# Shaping an antibody Fv against redox-active disulfide protein 2

The target is bacterial redox-active disulfide protein 2.

Target sequence: MEIRILGPGCPRCHEVEKRTINVLAQLSVAADVQKISDIKKIMEYSIIGTPGLVINGNVKCSGRIPSLEEIKRWIQEAVA

Starting Fv: VH: QVQLKESGPGLVAPSQSLSITCTVSGFSLLEYPINWVRQPPEKGLEWLGMIMEFGATKYNSALKSRLSITKDNSKSQVFLKMNSLQTDDTARYYCAMIYETDDLDYWGQGTLVTVSA VL: NIMMTQSPSSLAVSAGEKVTMSCKSSQSLTEEYDDIAFLAWYQQKPGQSPKLLIYWGSTRYSGVPDRFTGSGSGTDFTLTINSVQTEDLAVYYCHQDYRGITFGGGTKLEIK

The predicted pose of the binder on its target:
């Protein structure tokens, strides 16, 4: 499972990373989590704004902080 | 420290255009979107539109034909233009941002614009 | 668009009293299996800019006193001030960003 957190290092981007790591630990799911801070690379994902959460190449969230429950649902869907 | 400050013309005649500048400090416009909100005297808040960190814009559909939001990232300035002003466009105009939540957690002081003959 | 209705339009209480005010949306601001609401509360004191109080329906913003509590789900939301202070004189607005961006009409709180 690949997870990409898109953002230039803002507080909201850090919060998304924290929530994602917490949910992965709660579910005992292994994933390659990387932050992408380069604005040119971020723009390649065609998101409307940051933070962005991408799971296996699919944009799940853009321009807001997802809830722990949303992240849990998206990770469980990606495992299934 | 995050700050936003609006500056505008104060008094404008009907049918003219409004230009308001939001000057920001403590952050980069490449990292945060900026929103515009207005408040007529003794009335509620009305969202006007936003400019995203990468330059895309969204507008209140009721006002879209009269609004333009642009920015100059290097000057830390966001610009609101509104055409064809009428007296009911009299309001305090705010810029506001989403910084650490998903909601407008930082606001400027607002600038009063009076549209009067 | 989602309509936001606040009630009452105004109320007056004595310092130390408990206050509740209502915000109702024309559509649900929660999704199935979601523990947050796309609903925020703002405080606007006389002559000041709005300030964020509550986001995600019930989460207090940084620096907001414990006396402010957001609750509710679906279409019905409440802001509660457990022990009103004189500095709480303000207009309170609810705000949704689930589909579009809409503010409620406000509830004016006065202190007797």
């Amino acid at each position: 499972m690949e997870i990409r957190i898109l953002g230039p290092g803002c507080p909201r981007c850090h919060e998304v990373e924290k929530r994602t790591i917490n949910v992965l630990a709660q579910l005992s799911v292994a994933a390659d989590v990387q932050k992408i801070s380069d604005i040119k690379k971020i723009m390649e994902y065609s998101i409307i704004g940051t933070p962005g959460l991408v799971i296996n190449g699919n944009v799940k969230c853009s321009g807001r902080i997802p809830s722990l429950e949303e992240i849990k649902r998206w990770i469980q869907e990606a495992v299934a | 420290q995050v700050q936003l400050k609006e500056s505008g013309p104060g008094l404008v005649a009907p049918s003219q255009s409004l230009s308001i500048t939001c000057t920001v400090s403590g952050f980069s416009l490449l990292e945060y979107p900026i929103n515009w909100v207005r408040q007529p005297p003794e009335k509620g808040l009305e969202w006007l539109g936003m400019i995203m960190e990468f330059g895309a814009t969204k507008y209140n559909s009721a006002l879209k034909s009269r609004l333009s939001i642009t920015k100059d990232n290097s000057k830390s300035q966001v610009f609101l233009k509104m055409n064809s002003l009428q007296t009911d466009d009299t309001a305090r105009y705010y810029c506001a941002m989403i910084y650490e939540t998903d909601d407008l957690d930082y606001w400027g002081q607002g600038t009063l614009v009076t549209v009067s003959a | 668009n989602i309509m936001m209705t606040q009630s009452p339009s105004s109320l007056a209480v004595s310092a130390g009293e408990k206050v509740t005010m209502s915000c109702k949306s024309s559509q649900s601001l929660t999704e199935e299996y979601d523990d947050i609401a796309f609903l925020a509360w703002y405080q606007q004191k006389p002559g000041q800019s709005p300030k964020l109080l509550i986001y995600w329906g019930s989460t207090r913003y940084s620096g907001v006193p414990d006396r402010f509590t957001g609750s509710g789900s679906g279409t019905d939301f409440t802001l509660t001030i457990n022990s009103v202070q004189t500095e709480d004189l303000a207009v309170y607005y609810c705000h949704q960003d689930y589909r579009g961006i809409t503010f409620g009409g406000g509830t004016k709180l006065e202190i007797k």

Every structure and outcome here is a model's prediction, and none has been checked by experiment.

## The VH loops and the VL edge

What happens when the starting Fv, our first template (each chain numbered sequentially), receives VH p.Leu30Asp in CDR-H1 with VH p.Glu53Asn and p.Phe54Tyr in CDR-H2?

Prediction: The modelled interface deteriorates sharply. In the template, VH Leu30 grazes target Ile39, VH Glu53 hydrogen-bonds to the backbone and side chain of target Thr50, and VH Phe54 rests against target Ile39, Ile42 and Met43. The mutant cannot be placed reliably. Added polarity may suit that hydrophobic patch poorly, but the replacements cannot be judged separately.

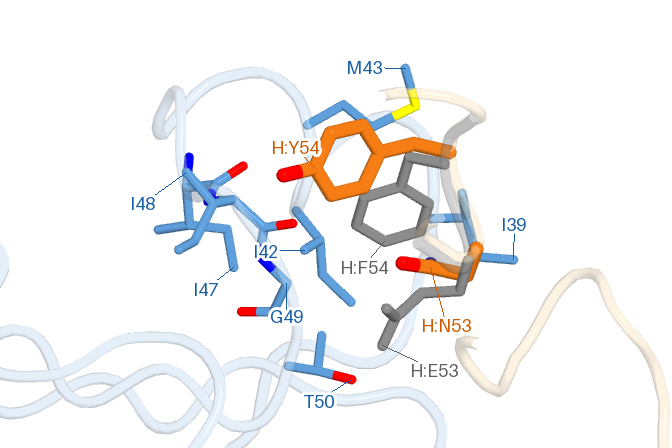
VH p.Phe54Tyr and p.Glu53Asn overlaid on the template pose near target Ile42, Met43 and Thr50, with old side chains gray, new ones orange and target residues blue. These views use one predicted model apiece and draw its polar contacts as dashes; the description keeps to bonds found in a majority of the models.

How does the Fv respond to VH p.Glu100Gln in CDR-H3 together with VL p.Asp35Lys in CDR-L1?

Prediction: The pair is predicted to weaken binding greatly. VH Glu100 only brushes target Pro11, Arg12 and Ile65, as VL Asp35 does target Ser67 and Glu69. With no dependable pose for the mutant, these light contacts explain little, though extra positive charge may be unwelcome near the target's arginines.

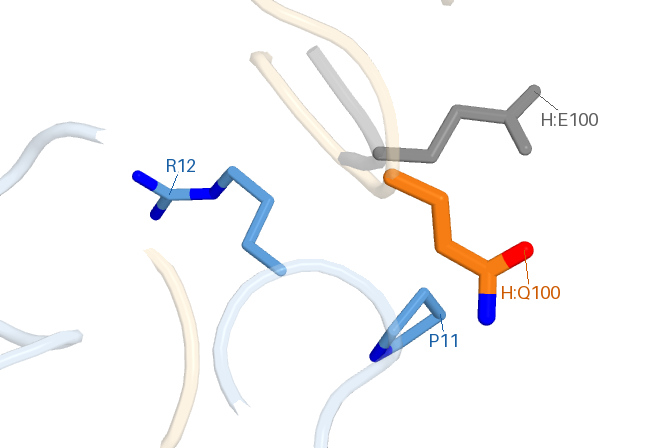
VH p.Glu100Gln overlaid on the template pose beside target Pro11 and Arg12.

What does VH p.Tyr32His do in CDR-H1?

Prediction: The modelled interface fares about the same, so the template stays. VH Tyr32 lies against target Cys10, whereas the smaller histidine finds no lasting partner. Meanwhile VH Phe54 gains contact with target Gly49, which may offset the loss.

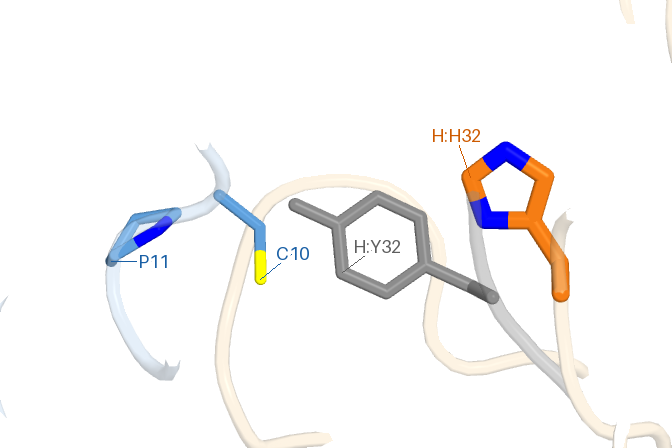
VH p.Tyr32His beside target Cys10 and Pro11.

And if VL p.Glu32Gln removes a charge from CDR-L1?

Prediction: Expected binding is essentially unchanged, and the replacement is not kept. Neither side chain engages the target consistently, which probably explains the indifference.

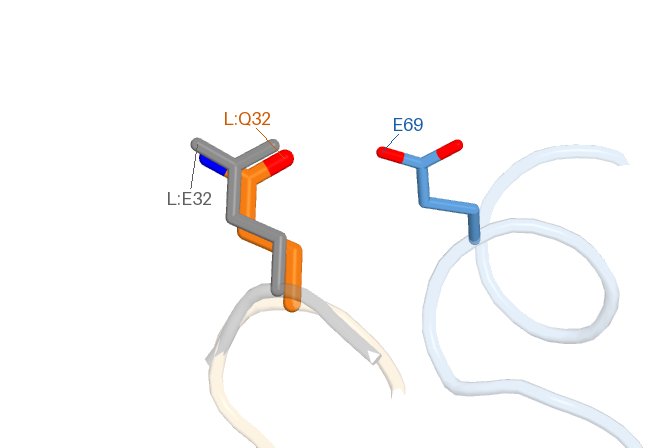
VL p.Glu32Gln near target Glu69, with the template overlaid on the mutant's pose.

What comes of enlarging the CDR-H2 ring through VH p.Phe54Trp?

Prediction: Tryptophan is predicted to impair binding. Phenylalanine sits against target Ile39, Ile42 and Met43, while the mutant's placement is uncertain. Aromatic character alone seems insufficient, perhaps because the larger indole fits this surface less well.

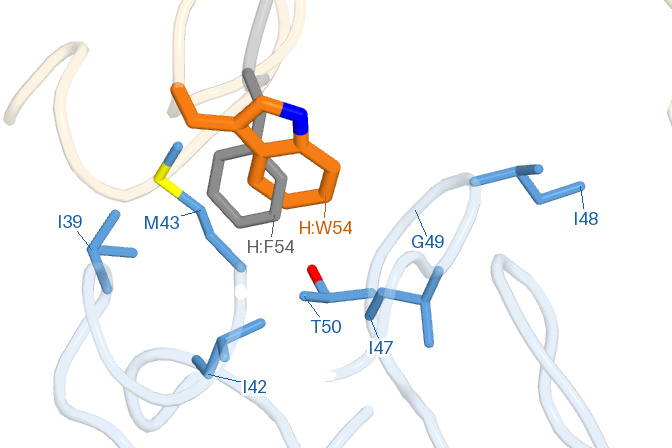
VH p.Phe54Trp with target Ile39, Ile42, Met43 and Ile48.

Where do VH p.Met52Asn in CDR-H2 and VH p.Ile98Gly in CDR-H3 take us?

Prediction: The modelled interface improves, and this mutant becomes the template. VH Met52 leans on target Ile48, whereas asparagine hydrogen-bonds to that residue's backbone: even a hydrophobic residue offers polar main-chain atoms. Glycine gives up most of VH Ile98's contact with target Arg12. Elsewhere, VH Phe54 reaches target Gly49, and VL Asp35 gains a salt bridge to target Arg19 and a hydrogen bond to the target Leu68 backbone. The Fv may be settling differently, and neither replacement earns the credit alone.

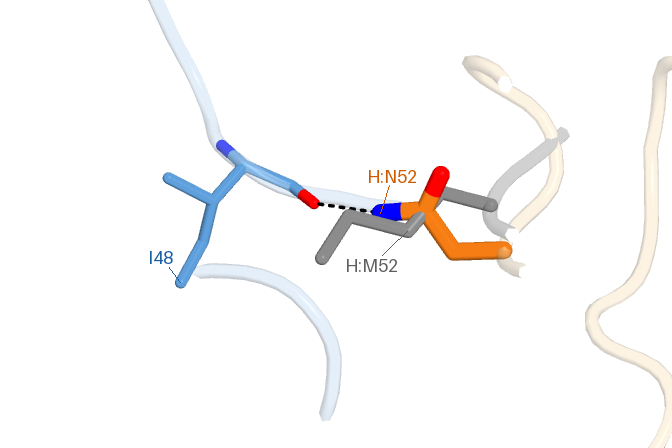
VH p.Met52Asn beside target Ile48.

## CDR-L1 and accompanying VH positions

What follows from the neighbouring CDR-L1 replacements VL p.Asp35Glu and p.Ile36Phe?

Prediction: Together they are predicted to impair binding severely. In the template, VL Asp35 engages target Arg19, Ser67 and Leu68, and VL Ile36 also meets that serine. The mutant has no trustworthy pose. Both side chains grow, so crowding is plausible even though charge is conserved.

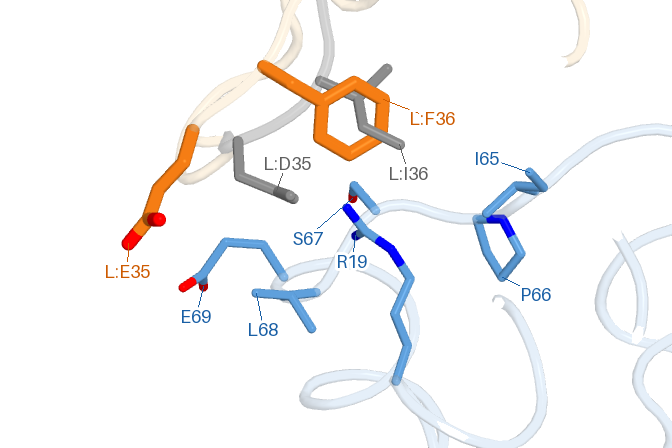
VL p.Asp35Glu and p.Ile36Phe overlaid on the template pose near target Arg19, Ser67 and Leu68.

How about VH p.Tyr32Arg in CDR-H1 with VL p.Ile36Leu?

Prediction: The modelled interface deteriorates greatly. The original residues contact target Cys10 and Ser67, respectively, and their successors cannot be located with confidence. An added arginine might be repelled by target Arg12, but leucine's different branching could also matter.

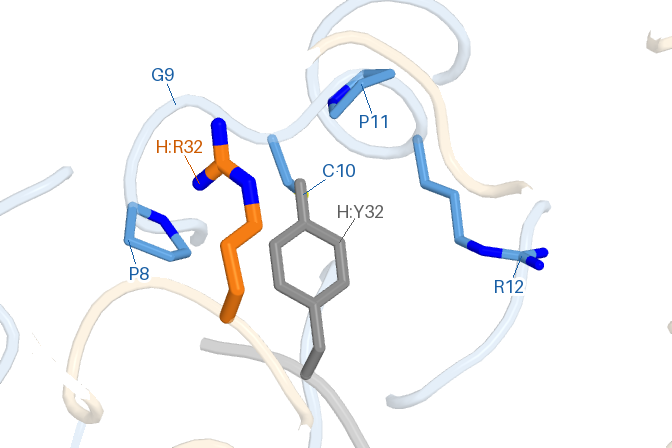
VH p.Tyr32Arg near target Pro8, Cys10 and Arg12.

What if VH p.Pro33Thr in CDR-H1 and VH p.Leu104Met in CDR-H3 accompany VL p.Ile36Glu?

Prediction: The combination is predicted to strengthen binding, and all three enter the template. VL Glu36 keeps isoleucine's contact with target Ser67 and adds a salt bridge to target Arg19, while VL Asp35 lets go of target Arg19 and Leu68. VH Pro33 only skims target Arg12, and neither its successor nor either residue at VH 104 holds a steady contact. Glutamate may be better placed to meet target Arg19, although indirect VH effects remain possible.

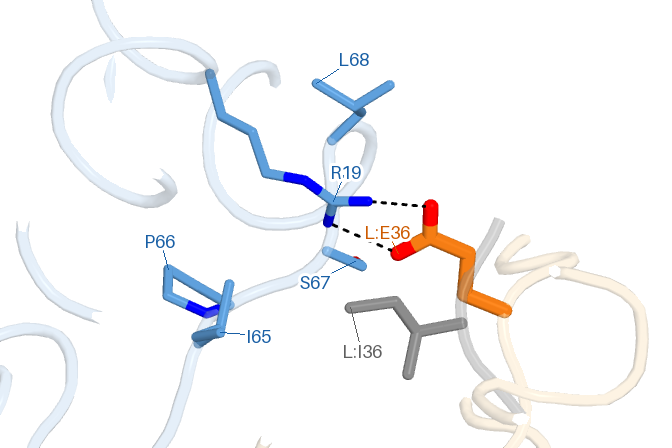
VL p.Ile36Glu with target Arg19, Ser67 and Leu68.

## CDR-H3 and CDR-H2

What is the effect of trimming a methyl group from CDR-H3 with VH p.Thr101Ser?

Prediction: Serine is predicted to weaken binding. Both residues merely graze target Arg12, so the contacts do not explain this. Threonine's branch might help shape the loop.

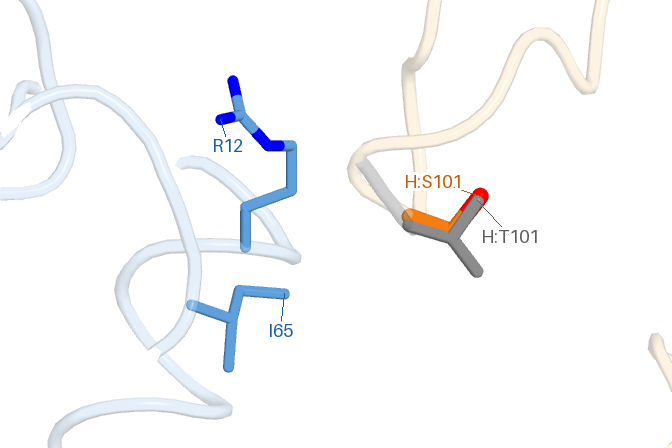
VH p.Thr101Ser near target Arg12 and Ile65.

How does CDR-H2 fare with VH p.Phe54Thr?

Prediction: The modelled interface deteriorates. In this template the ring covers target Met43, Ile48 and Gly49, but threonine makes no persistent contact. It is probably too short and polar to span that surface.

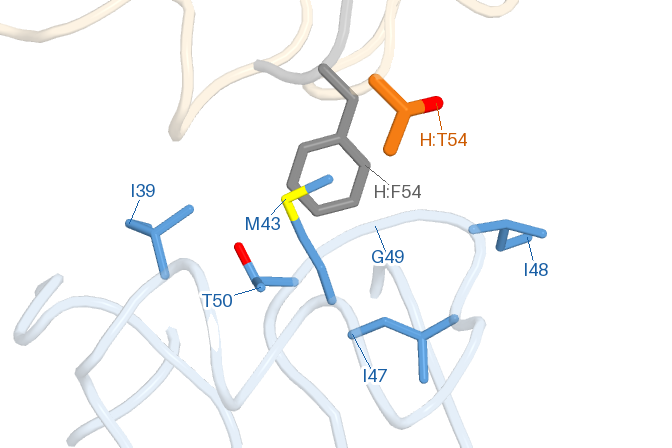
VH p.Phe54Thr with target Met43, Ile48 and Gly49.

What about shortening a CDR-H3 acid through VH p.Glu100Asp?

Prediction: Computed binding holds roughly level, and the template keeps glutamate. Either acid lightly touches target Pro11, Arg12 and Ile65, suggesting that exact reach matters little here.

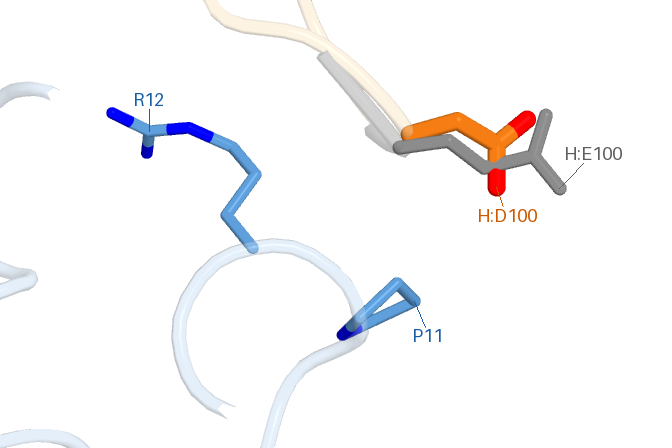
VH p.Glu100Asp beside target Pro11 and Arg12.

What do you expect from VH p.Gly98Arg and p.Asp102Leu, both in CDR-H3?

Prediction: They are predicted to weaken binding drastically. VH Asp102 forms a salt bridge with target Arg12, nestles against target Arg64 and Ile65, and hydrogen-bonds to the latter's backbone. No convincing pose emerges for the mutant. Leucine's side chain can form neither salt bridges nor hydrogen bonds, and arginine adds bulk and positive charge near target Arg12, so either could be responsible.

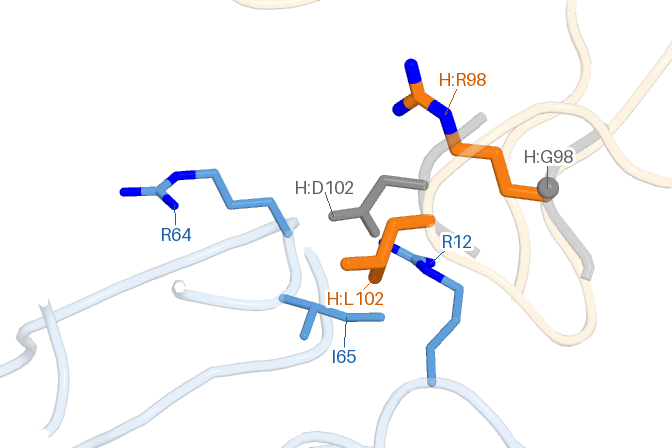
VH p.Asp102Leu and p.Gly98Arg overlaid on the template pose near target Arg12, Arg64 and Ile65.

What results when VH p.Glu100Asp and p.Asp102Gln join VL p.Asp34Gln in CDR-L1?

Prediction: The modelled interface deteriorates severely, leaving the pose unresolved. Neutral glutamine cannot reproduce VH Asp102's salt bridge to target Arg12. VL Asp34 hydrogen-bonds to target Ser67 in the template, despite lying near the like charge of target Glu70. Since VH p.Glu100Asp alone changes little, suspicion falls on one or both glutamines.

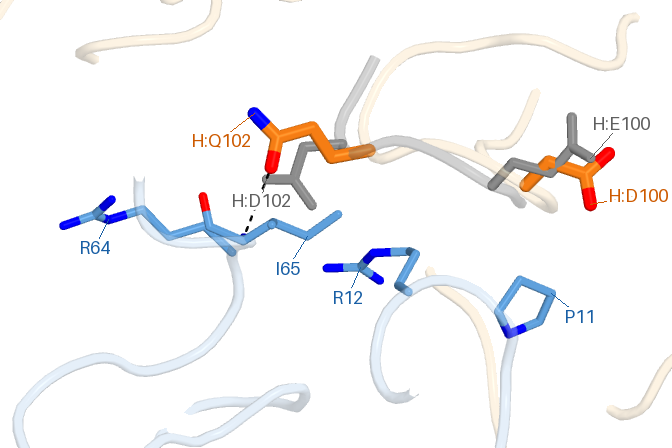
VH p.Asp102Gln and p.Glu100Asp with target Pro11, Arg12, Arg64 and Ile65.

Back in CDR-H2, how does the aliphatic replacement VH p.Phe54Ile compare with the template?

Prediction: Isoleucine is predicted to impair binding greatly. It retains target Met43 but loses target Ile48 and Gly49, suggesting that a flat ring matters beyond hydrophobicity. The contacts do not explain why the penalty exceeds threonine's.

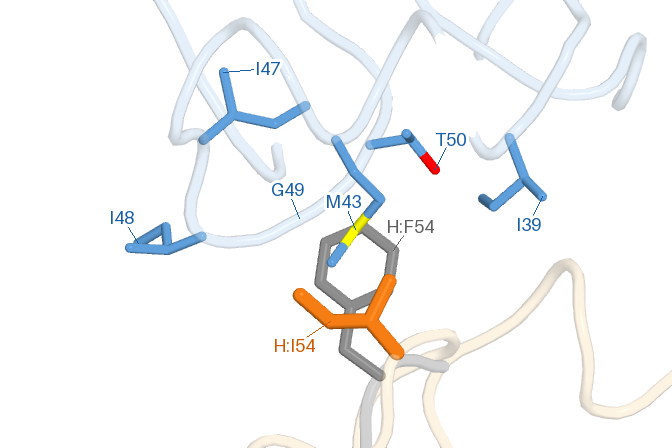
VH p.Phe54Ile with target Met43, Ile48 and Gly49.

One position earlier, what does VH p.Glu53Tyr bring?

Prediction: The modelled interface deteriorates steeply. Glutamate's hydrogen bonds to target Thr50 give way to a ring resting on target Gly49 and Thr50. Surface contact appears a poor substitute for those directional bonds.

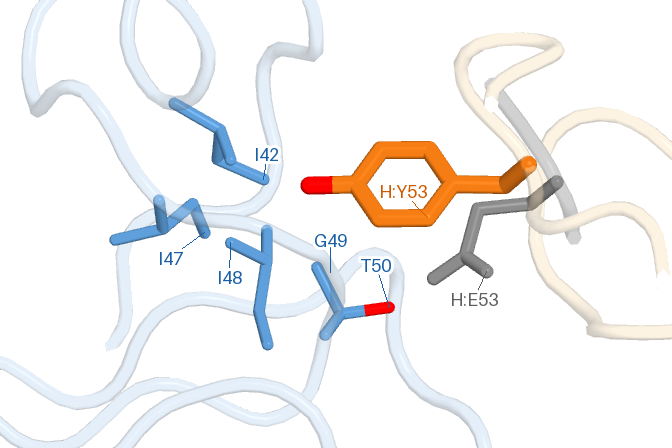
VH p.Glu53Tyr near target Ile48, Gly49 and Thr50.

And what does VH p.Glu53Asp bring at the same position?

Prediction: Aspartate is predicted to strengthen binding and joins the template. It preserves the hydrogen bonds to the backbone and side chain of target Thr50, which VH Phe54 now also contacts. The shorter acid may draw the loop closer while offering the same carboxylate.

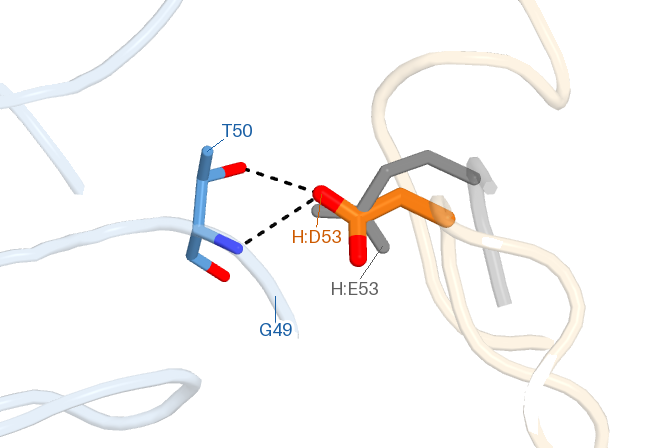
VH p.Glu53Asp beside target Gly49 and Thr50.

How does CDR-H3 respond to VH p.Gly98Leu with p.Tyr99Leu?

Prediction: This pair is predicted to weaken binding sharply. In the template, VH Gly98 skims target Arg12 and VH Tyr99 lies against target Pro11; the mutant's position is unclear. Aromatic rings often pair well with proline, so losing the ring may hurt, as may adding bulk in place of glycine.

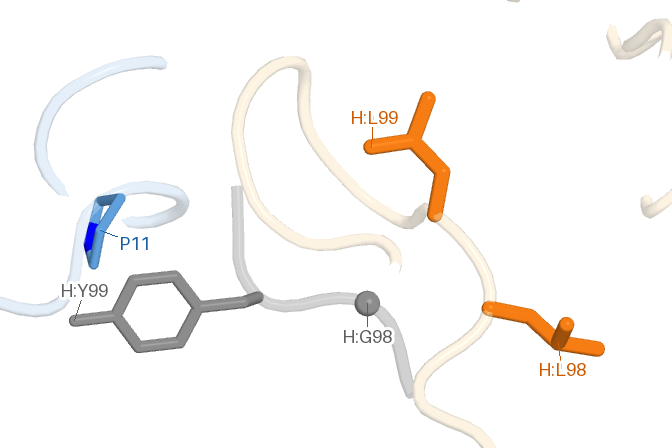
VH p.Tyr99Leu and p.Gly98Leu overlaid on the template pose near target Pro11.

## The whole interface

The best design carries VH p.Pro33Thr, p.Met52Asn, p.Glu53Asp, p.Ile98Gly and p.Leu104Met, plus VL p.Ile36Glu. Its modelled interface improves greatly on the start and is predicted with moderate confidence.

Final Fv: VH: QVQLKESGPGLVAPSQSLSITCTVSGFSLLEYTINWVRQPPEKGLEWLGMINDFGATKYNSALKSRLSITKDNSKSQVFLKMNSLQTDDTARYYCAMGYETDDMDYWGQGTLVTVSA VL: NIMMTQSPSSLAVSAGEKVTMSCKSSQSLTEEYDDEAFLAWYQQKPGQSPKLLIYWGSTRYSGVPDRFTGSGSGTDFTLTINSVQTEDLAVYYCHQDYRGITFGGGTKLEIK

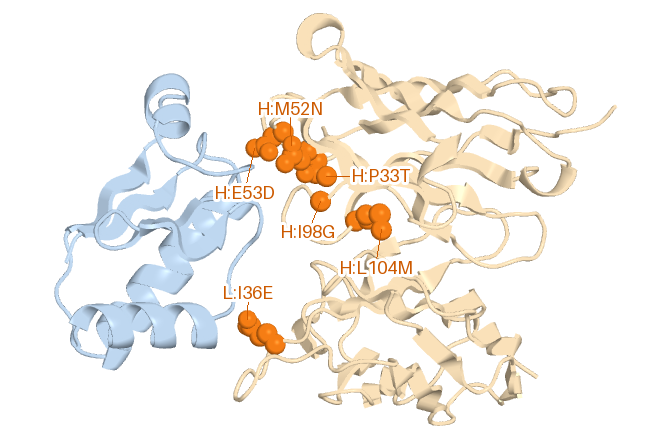
The final complex, with the target pale blue, the Fv pale orange and side chains that differ from the start as orange spheres.

So what does this target want from a binder? Along its Ile47 to Thr50 loop, the predictions favor short hydrogen-bonding side chains beside a flat hydrophobic ring. VH Asp53 bonds to target Thr50, and VH Phe54 covers the loop and the target's helical Met43; single replacements support both choices. VH Asn52, bonded to the target Ile48 backbone, is supported only jointly with VH Gly98.

Opposite the target's helical Arg12 and Arg19, the favored design places acids, VH Asp102 and VL Glu36 respectively, though that evidence comes from combined replacements. Aromatic residues add further contact: VH Tyr99 on target Pro11, the unvaried VL Trp56 on target Arg19 and Ile65, and VH Tyr32, where histidine is tolerated, on target Cys10.

The predictions argue against tryptophan, isoleucine or threonine at VH 54, tyrosine at VH 53 and serine at VH 101. With less certainty about the individual culprits, they also disfavor combinations that remove the VH 102 acid, put a bulky residue back at VH 98, enlarge VL 35 and 36 together or make the binding loops more positive.